Tuning an antibody against 3-dehydroquinate dehydratase

The starting design is an antibody Fv set against part of 3-dehydroquinate dehydratase, a shikimate pathway enzyme, from Enterobacterales. The structures and binding effects described here may be plausible, but all are computed rather than measured.

Target: MRMPAGVKVIMSNHDFHKTPAQEDIIYRLRRMQDLGADLPKIAVMPQSPQDVLTLLAATLTMKEKYATRPLITMSMANPWR

Starting design: VH: QVQLVQSGAEVKKPGSSVKVSCKASGGSFRNRVYSWVRQAPGQGLEWMGWIVPLRGRTNYAQKFQGRVIITADESSNTAYMELNSLKSEDTAVYYCAKDGMDFGDSSTSDDDLQDMIWGQGTMVTVSS VL: DIVLTQTPLSLPVSLGDQASISCRSSQSLLYHENINLLHWYLQKPGQSPKLLIYKASNRASGVPDRFSGSGSGTDFTLKISRVEAEDLGVYFCSQDVNPKDITFGAGTKLELK

Computed backbone of the complex, before any changes:
């Protein structure tokens, strides 16, 4: 099926088991942007509160250095509970 | 295991077109990047373009803009590369290759590119 | 275009030798911090290319530890500590820093003396 003109593309990368290293999260988001995603998205599973901070730091760096479009970054659980 | 199986060898005349197929099996199709790369006899590798079957996004190398069309059919898990206005210098083996990064399913590995898989190649000979 | 220059173009060896192949880029391949998007492939005679090293220094699955990659920015090296018969073929470096400008080196043929 051909994509109609003007259709926005969401690309999602998921890790249902862990949170990748900060550099890898940035790589994946930036690569999705490079491949034409209009809304790069990553969702990862935290195993500790540090993993949430890792995702937030990656999000900030991506937004400040590389992002040319909106992002979605999601930590899929609340590790403080 | 993921495999990429390409269509058979073709002999073409100058000015004609060729369409090579690349069928993926054993894994997700729509959520990956598929590249087409060619290799003239005794020569190096030359990237032609890629497609993300999800939404049909493509990008073509500048050299092939206007002559190459890369498409994907999700119902058959098959990517296609069509090259128009063939010349003798287009004689080459044409490869499809799958990038390891997945856009729709979880990855538990930091090594997405380690799953880079190439098809067996399709010889296209352009001669009068 | 980003140009990758491989040296040497032909590398005659004896089995058991160490081998070293260089790939020099016309532009930095640094994508983010310690991530360099420079990859190495081996193409054995009559076969399609197979990935050996990705992101400059990471061995692909199933690649023996006698293969190692190093380098950053514009200068990269592939080393084979002890060449075996199965290692013969043509080695290519490639880069995909900009997905609209994917390029390959010309290749280095590793062959017996």
């Amino acid at each position: 099926m051909r994509m109609p003109a003007g259709v926005k593309v969401i690309m999602s990368n998921h890790d249902f088991h862990k949170t990748p290293a900060q550099e890898d999260i940035i790589y994946r988001l930036r690569r999705m942007q490079d491949l034409g995603a209009d809304l790069p998205k990553i969702a990862v599973m935290p195993q500790s509160p540090q993993d949430v901070l890792t995702l937030l730091a990656a999000t900030l760096t991506m937004k400040e250095k590389y992002a040319t479009r909106p992002l979605i970054t999601m930590s899929m659980a609340n590790p403080w509970r | 295991q993921v495999q990429l199986v390409q269509s058979g060898a073709e002999v073409k005349k100058p000015g004609s077109s060729v369409k090579v197929s690349c069928k993926a099996s054993g894994g997700s199709f729509r959520n990956r990047v598929y590249s087409w790369v060619r290799q003239a006899p005794g020569q190096g590798l030359e990237w032609m373009g890629w497609i993300v079957p999800l939404r049909g996004r493509t990008n073509y190398a500048q050299k092939f803009q206007g002559r190459v069309i890369i498409t994907a059919d999700e119902s058959s898990n098959t990517a296609y590369m069509e090259l128009n206005s063939l010349k003798s210098e287009d004689t080459a083996v044409y490869y499809c290759a799958k990038d390891g990064m997945d856009f729709g399913d979880s990855s538990t590995s930091d090594d997405d590119l380690q799953d880079m898989i190439w098809g067996q190649g399709t010889m296209v000979t352009v001669s009068s | 275009d980003i140009v990758l220059t491989q040296t040497p173009l032909s590398l005659p060896v004896s089995l058991g030798d160490q081998a070293s192949i260089s790939c020099r880029s016309s532009q930095s391949l640094l994508y983010h911090e310690n991530i360099n998007l420079l990859h190495w492939y081996l193409q054995k005679p009559g076969q399609s290319p197979k990935l050996l090293i990705y992101k400059a220094s990471n061995r692909a699955s199933g690649v023996p530890d006698r293969f190692s990659g190093s380098g950053s920015g514009t200068d990269f090296t592939l080393k084979i500590s002890r060449v075996e018969a199965e290692d013969l073929g043509v080695y290519f470096c490639s880069q995909d820093v900009n997905p609209k400008d994917i390029t390959f080196g010309a290749g280095t043929k590793l062959e017996l003396k």

Numbering is sequential along each chain. Antibody residues are marked VH or VL, and unmarked residues belong to the target.

CDR-H3 lies along a target strand, pairing backbones with Ser12, while VH Phe103 rests against Met11, Met32 and Leu35. CDR-H2 reaches Val9, Leu35 and Gly36. The VL loops cover the helix running from Glu23 to Leu35, where VL Tyr31 hydrogen-bonds to Asp34 and VL Asp96 forms a salt bridge with Arg31. Each variant is made from the best design so far, the incumbent, and compared with it.

Problem: What comes of changing VH phenylalanine 103 to tyrosine, in CDR-H3?

Solution: The score is essentially level, and the starting design stays. Tyrosine keeps the packing on Met11, Met32 and Leu35 and the backbone bond to Ser12, though VH Met101 loses Met32. The shared aromatic ring seems to do the work.

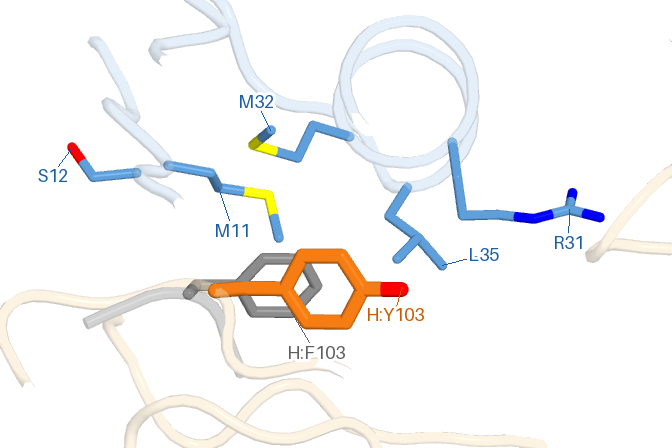
VH phenylalanine 103 to tyrosine near Met11, Met32 and Leu35, with the old side chain gray, the new one orange and target residues blue. Only one of the repeated predictions is pictured each time, with dashes for its possible hydrogen bonds; some don't hold up in repeat predictions, and the text doesn't count them.

Problem: What about VL histidine 32 to valine, in CDR-L1?

Solution: This edit is predicted to boost binding, and the variant becomes the incumbent. Valine gives up histidine's hydrogen bond to Tyr66 but still packs on Glu23, Ile26 and Tyr66, and adds Tyr27. A compact nonpolar group probably suits this largely hydrophobic patch better than a polar ring.

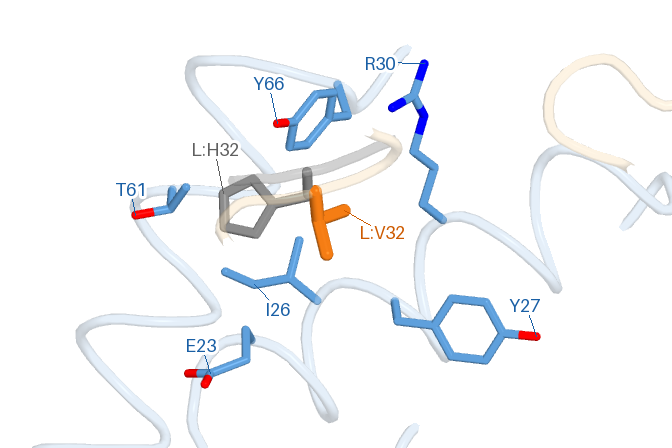
VL histidine 32 to valine beside Glu23, Ile26, Tyr27 and Tyr66.

Problem: How do VH arginine 55 to tyrosine, serine 106 to asparagine and leucine 113 to proline fare with VL isoleucine 35 to valine?

Solution: They are computed to be neutral and are not kept. In CDR-H2, VH Tyr55 extends arginine's Val9 contact to Ile10 and Met11, bonding to the Ile10 backbone. But VH Pro113 leaves Arg28, VL Val35 loses Tyr27, and VH Phe103 drops its Ser12 bond. Gains and losses may cancel.

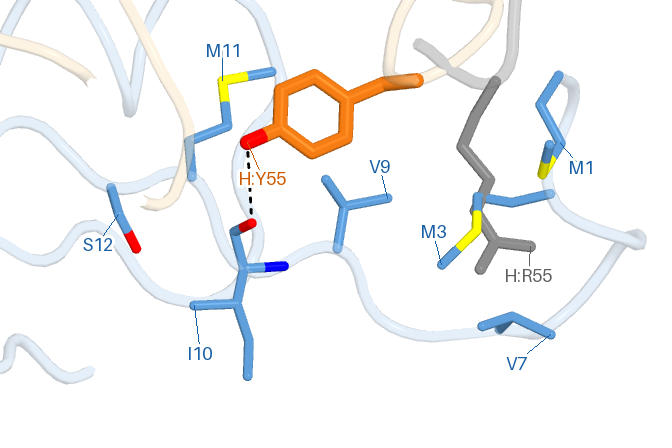
VH arginine 55 to tyrosine alongside Val9, Ile10 and Met11.

Problem: What happens with VH serine 107 to aspartate, in CDR-H3?

Solution: Predicted binding hardly moves, so the incumbent stands. Serine only grazes His14 and Phe16, whereas aspartate packs on Phe16 and hydrogen-bonds to His17. The cost of pulling a carboxylate from water may offset those contacts.

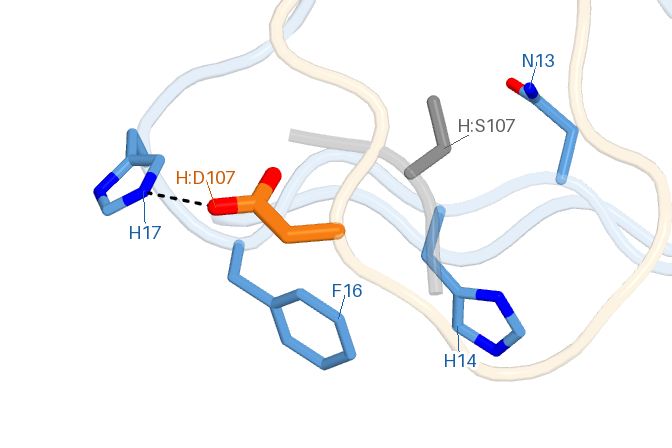
VH serine 107 to aspartate near His14, Phe16 and His17.

Problem: Suppose VH glycine 56 to valine, glycine 104 to aspartate and leucine 113 to isoleucine accompany VL valine 32 to glycine?

Solution: The variant is far inferior by the score and is dropped. VL Gly32 has no side chain to fill the patch around Ile26 and Tyr27. VH Asp104 loses glycine's backbone bond to His14, and VH Ile113 leaves Arg28, while VH position 56 has no lasting contact either way. The emptied patch is a likely contributor, but is not tested separately.

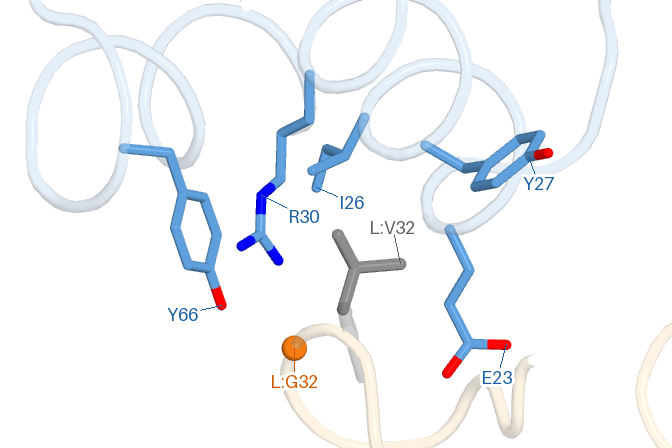
VL valine 32 to glycine facing Ile26, Tyr27 and Tyr66.

Problem: What does VH arginine 55 to asparagine do in CDR-H2?

Solution: It is about even by the score, leaving the incumbent in place. Asparagine packs on Val9 as arginine does, suggesting that this contact needs neither length nor positive charge.

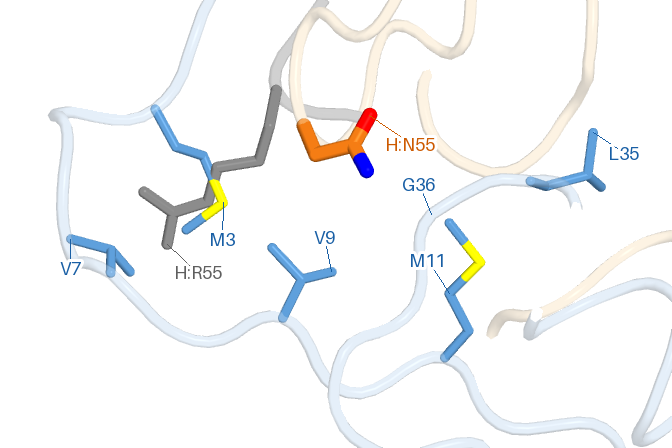
VH arginine 55 to asparagine next to Val9 and Met11.

Problem: What follows from VH phenylalanine 103 to aspartate, serine 109 to glutamate and aspartate 110 to tryptophan, plus VL tyrosine 31 to histidine?

Solution: The set is predicted to diminish binding sharply and is discarded. VH Asp103 loses hold of Met11, Met32 and Leu35, plausibly because a carboxylate suits that greasy surface poorly. VH Trp110 trades salt bridges with Lys18 and Arg28 for packing on Tyr27 and Arg28, and VH Glu109 finds no steady partner. VL His31 loses tyrosine's contacts with Arg31 and Asp34. Any of these losses could contribute.

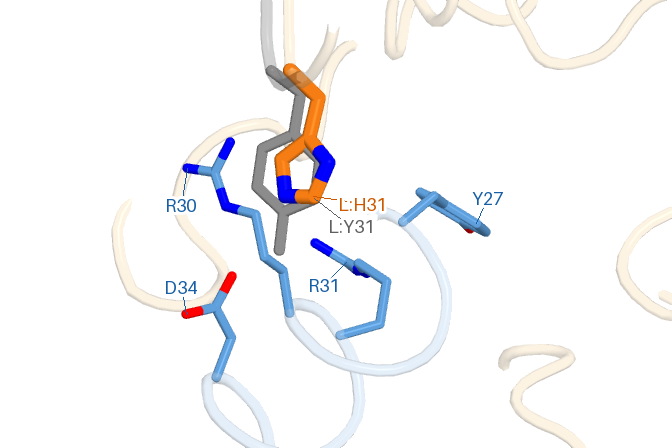
VL tyrosine 31 to histidine beside Tyr27, Arg30, Arg31 and Asp34.

Problem: And VL tyrosine 31 to histidine with VH leucine 54 to valine, arginine 55 to lysine and aspartate 105 to glutamate?

Solution: This combination is computed to be strongly unfavorable and is set aside. VH Lys55 gains a salt bridge with Asp38, VH Glu105 gains a backbone bond to His14, and VH Val54 remains peripheral. Yet VL His31 again loses Arg31 and Asp34, and backbone bonds disappear between VH Gly104 and Ser12 and between VL Asp96 and Arg31. The shorter histidine, lacking tyrosine's hydroxyl, is a recurring suspect.

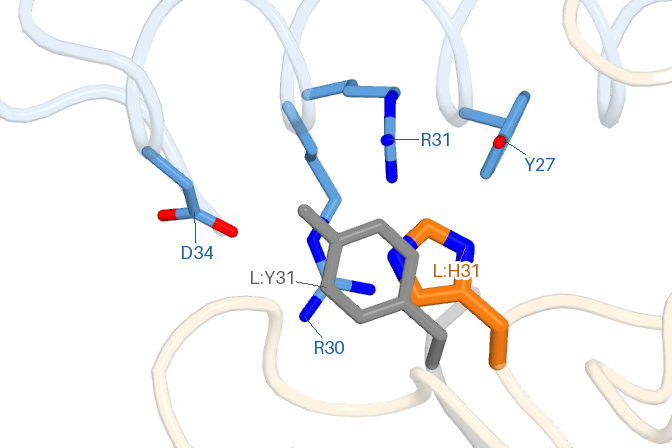
VL tyrosine 31 to histidine against the helix bearing Arg30, Arg31 and Asp34.

Problem: How does VL lysine 55 to tryptophan fare in CDR-L2?

Solution: No real change in binding is predicted, and lysine stays. Tryptophan keeps the Tyr27 contact and replaces a salt bridge to Asp24 with packing, while VH Asp110 loses its bridge to Lys18. The broader surface may just repay the lost charge pairing.

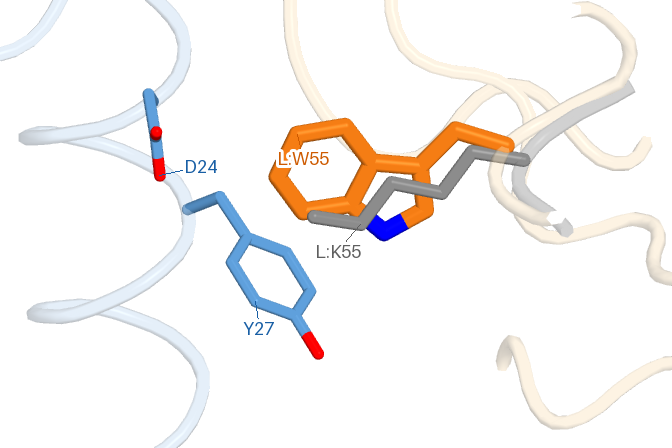
VL lysine 55 to tryptophan near Asp24 and Tyr27.

Problem: What of VH valine 52 to threonine and glycine 104 to alanine, with VL tyrosine 31 to tryptophan and valine 32 to tyrosine?

Solution: By the score this variant is greatly inferior, so the incumbent holds. VL Trp31 keeps Tyr27 and Arg30 but loses Arg31 and Asp34, suggesting that a bigger ring cannot replace tyrosine's hydrogen bonding. VL Tyr32 swaps Tyr27 for Thr61. VH Thr52 gains Leu35, while VH Ala104, like aspartate earlier, loses the His14 bond.

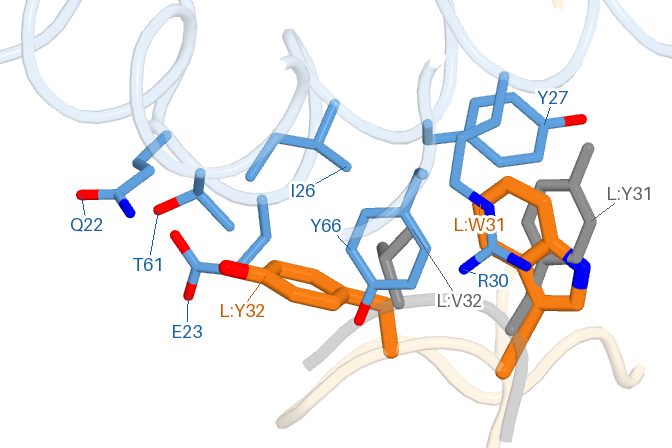
VL valine 32 to tyrosine and tyrosine 31 to tryptophan near Ile26, Tyr27, Arg30 and Tyr66.

Problem: What if VH valine 52 to leucine, arginine 55 to asparagine, phenylalanine 103 to tyrosine and serine 107 to aspartate come together?

Solution: The variant is superior by the score and becomes the incumbent, with all these edits carried forward. In CDR-H2, VH Leu52 packs on Met11, which valine only brushes, and VH Asn55 keeps Val9. VH Tyr103 adds Arg31. VH Asp107 bonds to His17 and the Phe16 backbone despite the like charge of nearby Asp15, and VH Thr108 now bonds to Asn13 and His14. Leucine's longer reach may help, but it is never tried alone, and the other edits, each neutral singly, may cooperate.

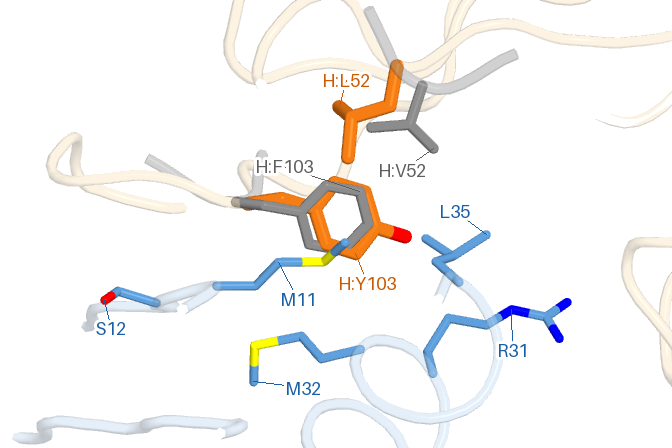
VH phenylalanine 103 to tyrosine and valine 52 to leucine around Met11, Met32 and Leu35.

Problem: What results from VH proline 53 to valine, tyrosine 103 to lysine and leucine 113 to tryptophan, alongside VL tyrosine 31 to glycine?

Solution: They are predicted to diminish binding severely and are rejected. The complex cannot be modelled reliably, so the new contacts are unknown. VH Pro53 and VH Leu113 are marginal in the incumbent, making the loss of the well-packed rings of VH Tyr103 and VL Tyr31 the likelier cause.

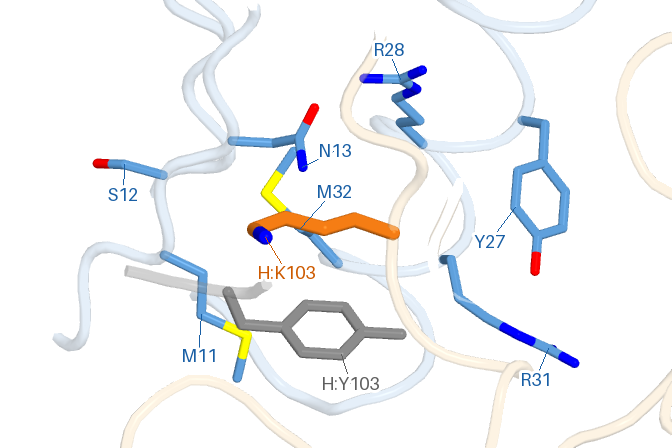
VH tyrosine 103 to lysine near Met11, Arg31 and Met32, with the variant overlaid on the earlier design's pose.

Problem: What is the effect of VH threonine 108 to serine, in CDR-H3?

Solution: It is computed to be neutral, and threonine remains. Serine preserves the bonds to Asn13 and His14 and adds another to the His14 backbone. Threonine's methyl group appears dispensable.

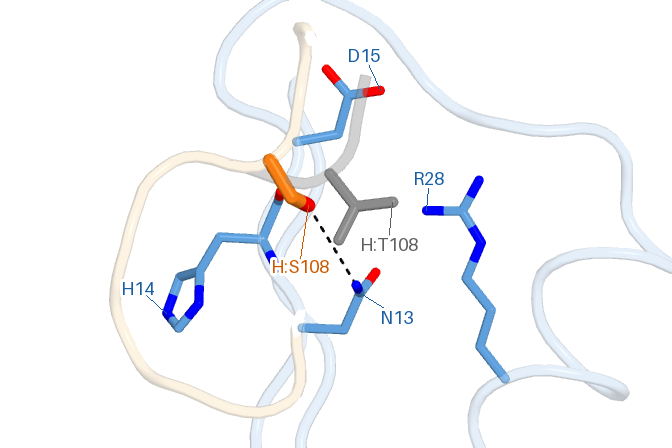
VH threonine 108 to serine beside Asn13 and His14.

Problem: How about VL proline 99 to isoleucine, in CDR-L3?

Solution: The score shows a near tie, and proline stays. Isoleucine adds Arg31 to the packing on Asp34 and Leu35, but VL Val97 loses its backbone bond to Arg31, perhaps an even trade.

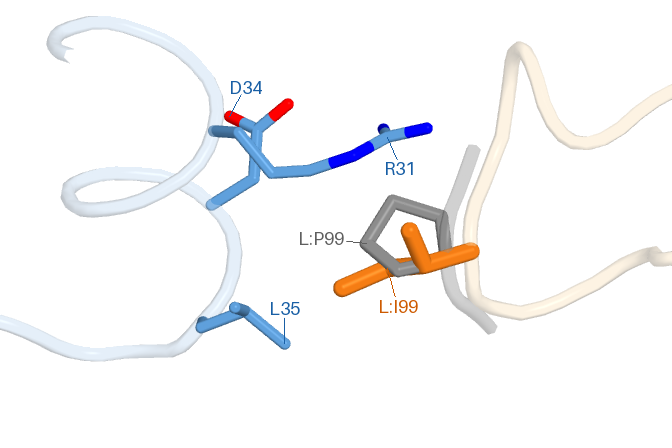
VL proline 99 to isoleucine near Arg31, Asp34 and Leu35.

Problem: What happens when VL proline 99 to tryptophan joins VH proline 53 to valine, arginine 57 to asparagine and serine 106 to isoleucine?

Solution: The result is computed to be unfavorable and is not kept. VL Trp99 gains Arg31 but loses Asp34, and VL Tyr31 and VL Val97 each give up contact with Arg31, possibly through crowding. VH Asn57 keeps its bond to the Leu35 backbone but leaves Gly36. The other edited positions scarcely meet the target.

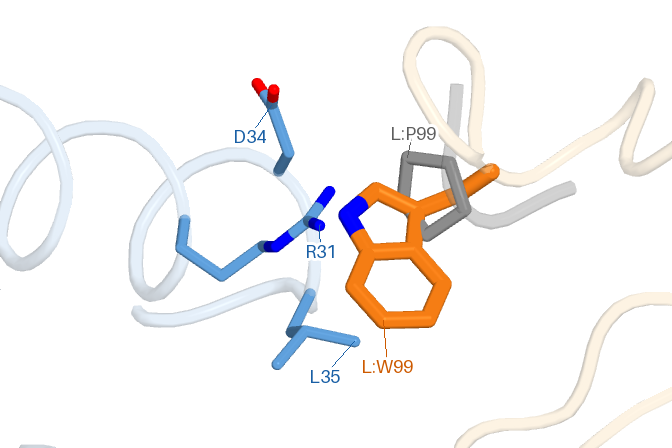
VL proline 99 to tryptophan beside Arg31, Asp34 and Leu35.

The best design overall carries VL Val32 with VH Leu52, Asn55, Tyr103 and Asp107. It is superior to the start by the score, and its interface is confidently predicted.

Final design: VH: QVQLVQSGAEVKKPGSSVKVSCKASGGSFRNRVYSWVRQAPGQGLEWMGWILPLNGRTNYAQKFQGRVIITADESSNTAYMELNSLKSEDTAVYYCAKDGMDYGDSDTSDDDLQDMIWGQGTMVTVSS VL: DIVLTQTPLSLPVSLGDQASISCRSSQSLLYVENINLLHWYLQKPGQSPKLLIYKASNRASGVPDRFSGSGSGTDFTLKISRVEAEDLGVYFCSQDVNPKDITFGAGTKLELK

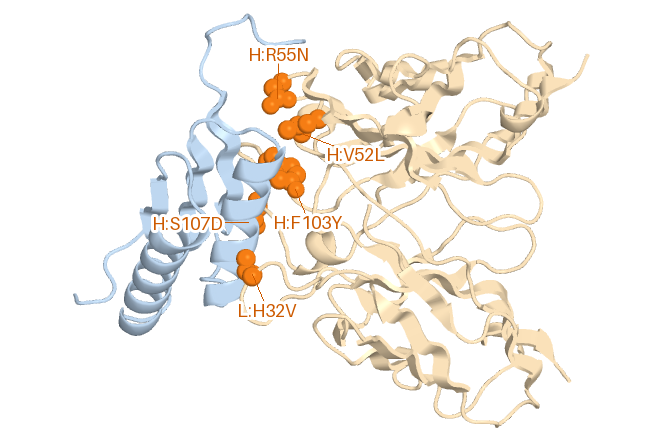
The final complex, with the target pale blue, the antibody pale orange and side chains that differ from the start as orange spheres.

Against this target, the predictions favor an aromatic ring at VH 103 over Met11, Met32 and Leu35, and compact, nonpolar valine at VL 32 against Ile26, Tyr27 and Tyr66. They favor tyrosine at VL 31, reaching Arg30, Arg31 and Asp34, and glycine at VH 104, bonding to Ser12 and His14. VH Leu52 on Met11 and VH Asp107 by His17 are favored as part of a combination, supported by a small hydroxyl side chain at VH 108. VH 55, VL 55 and VL 99 each tolerate some change.

The predictions argue against charge at VH 103, glycine or a bulky tyrosine at VL 32, and replacing VL Tyr31 or VH Gly104, although each warning comes from variants with several edits. Extra contacts alone often leave predicted binding unchanged, so the central rings and backbone pairing deserve protection first.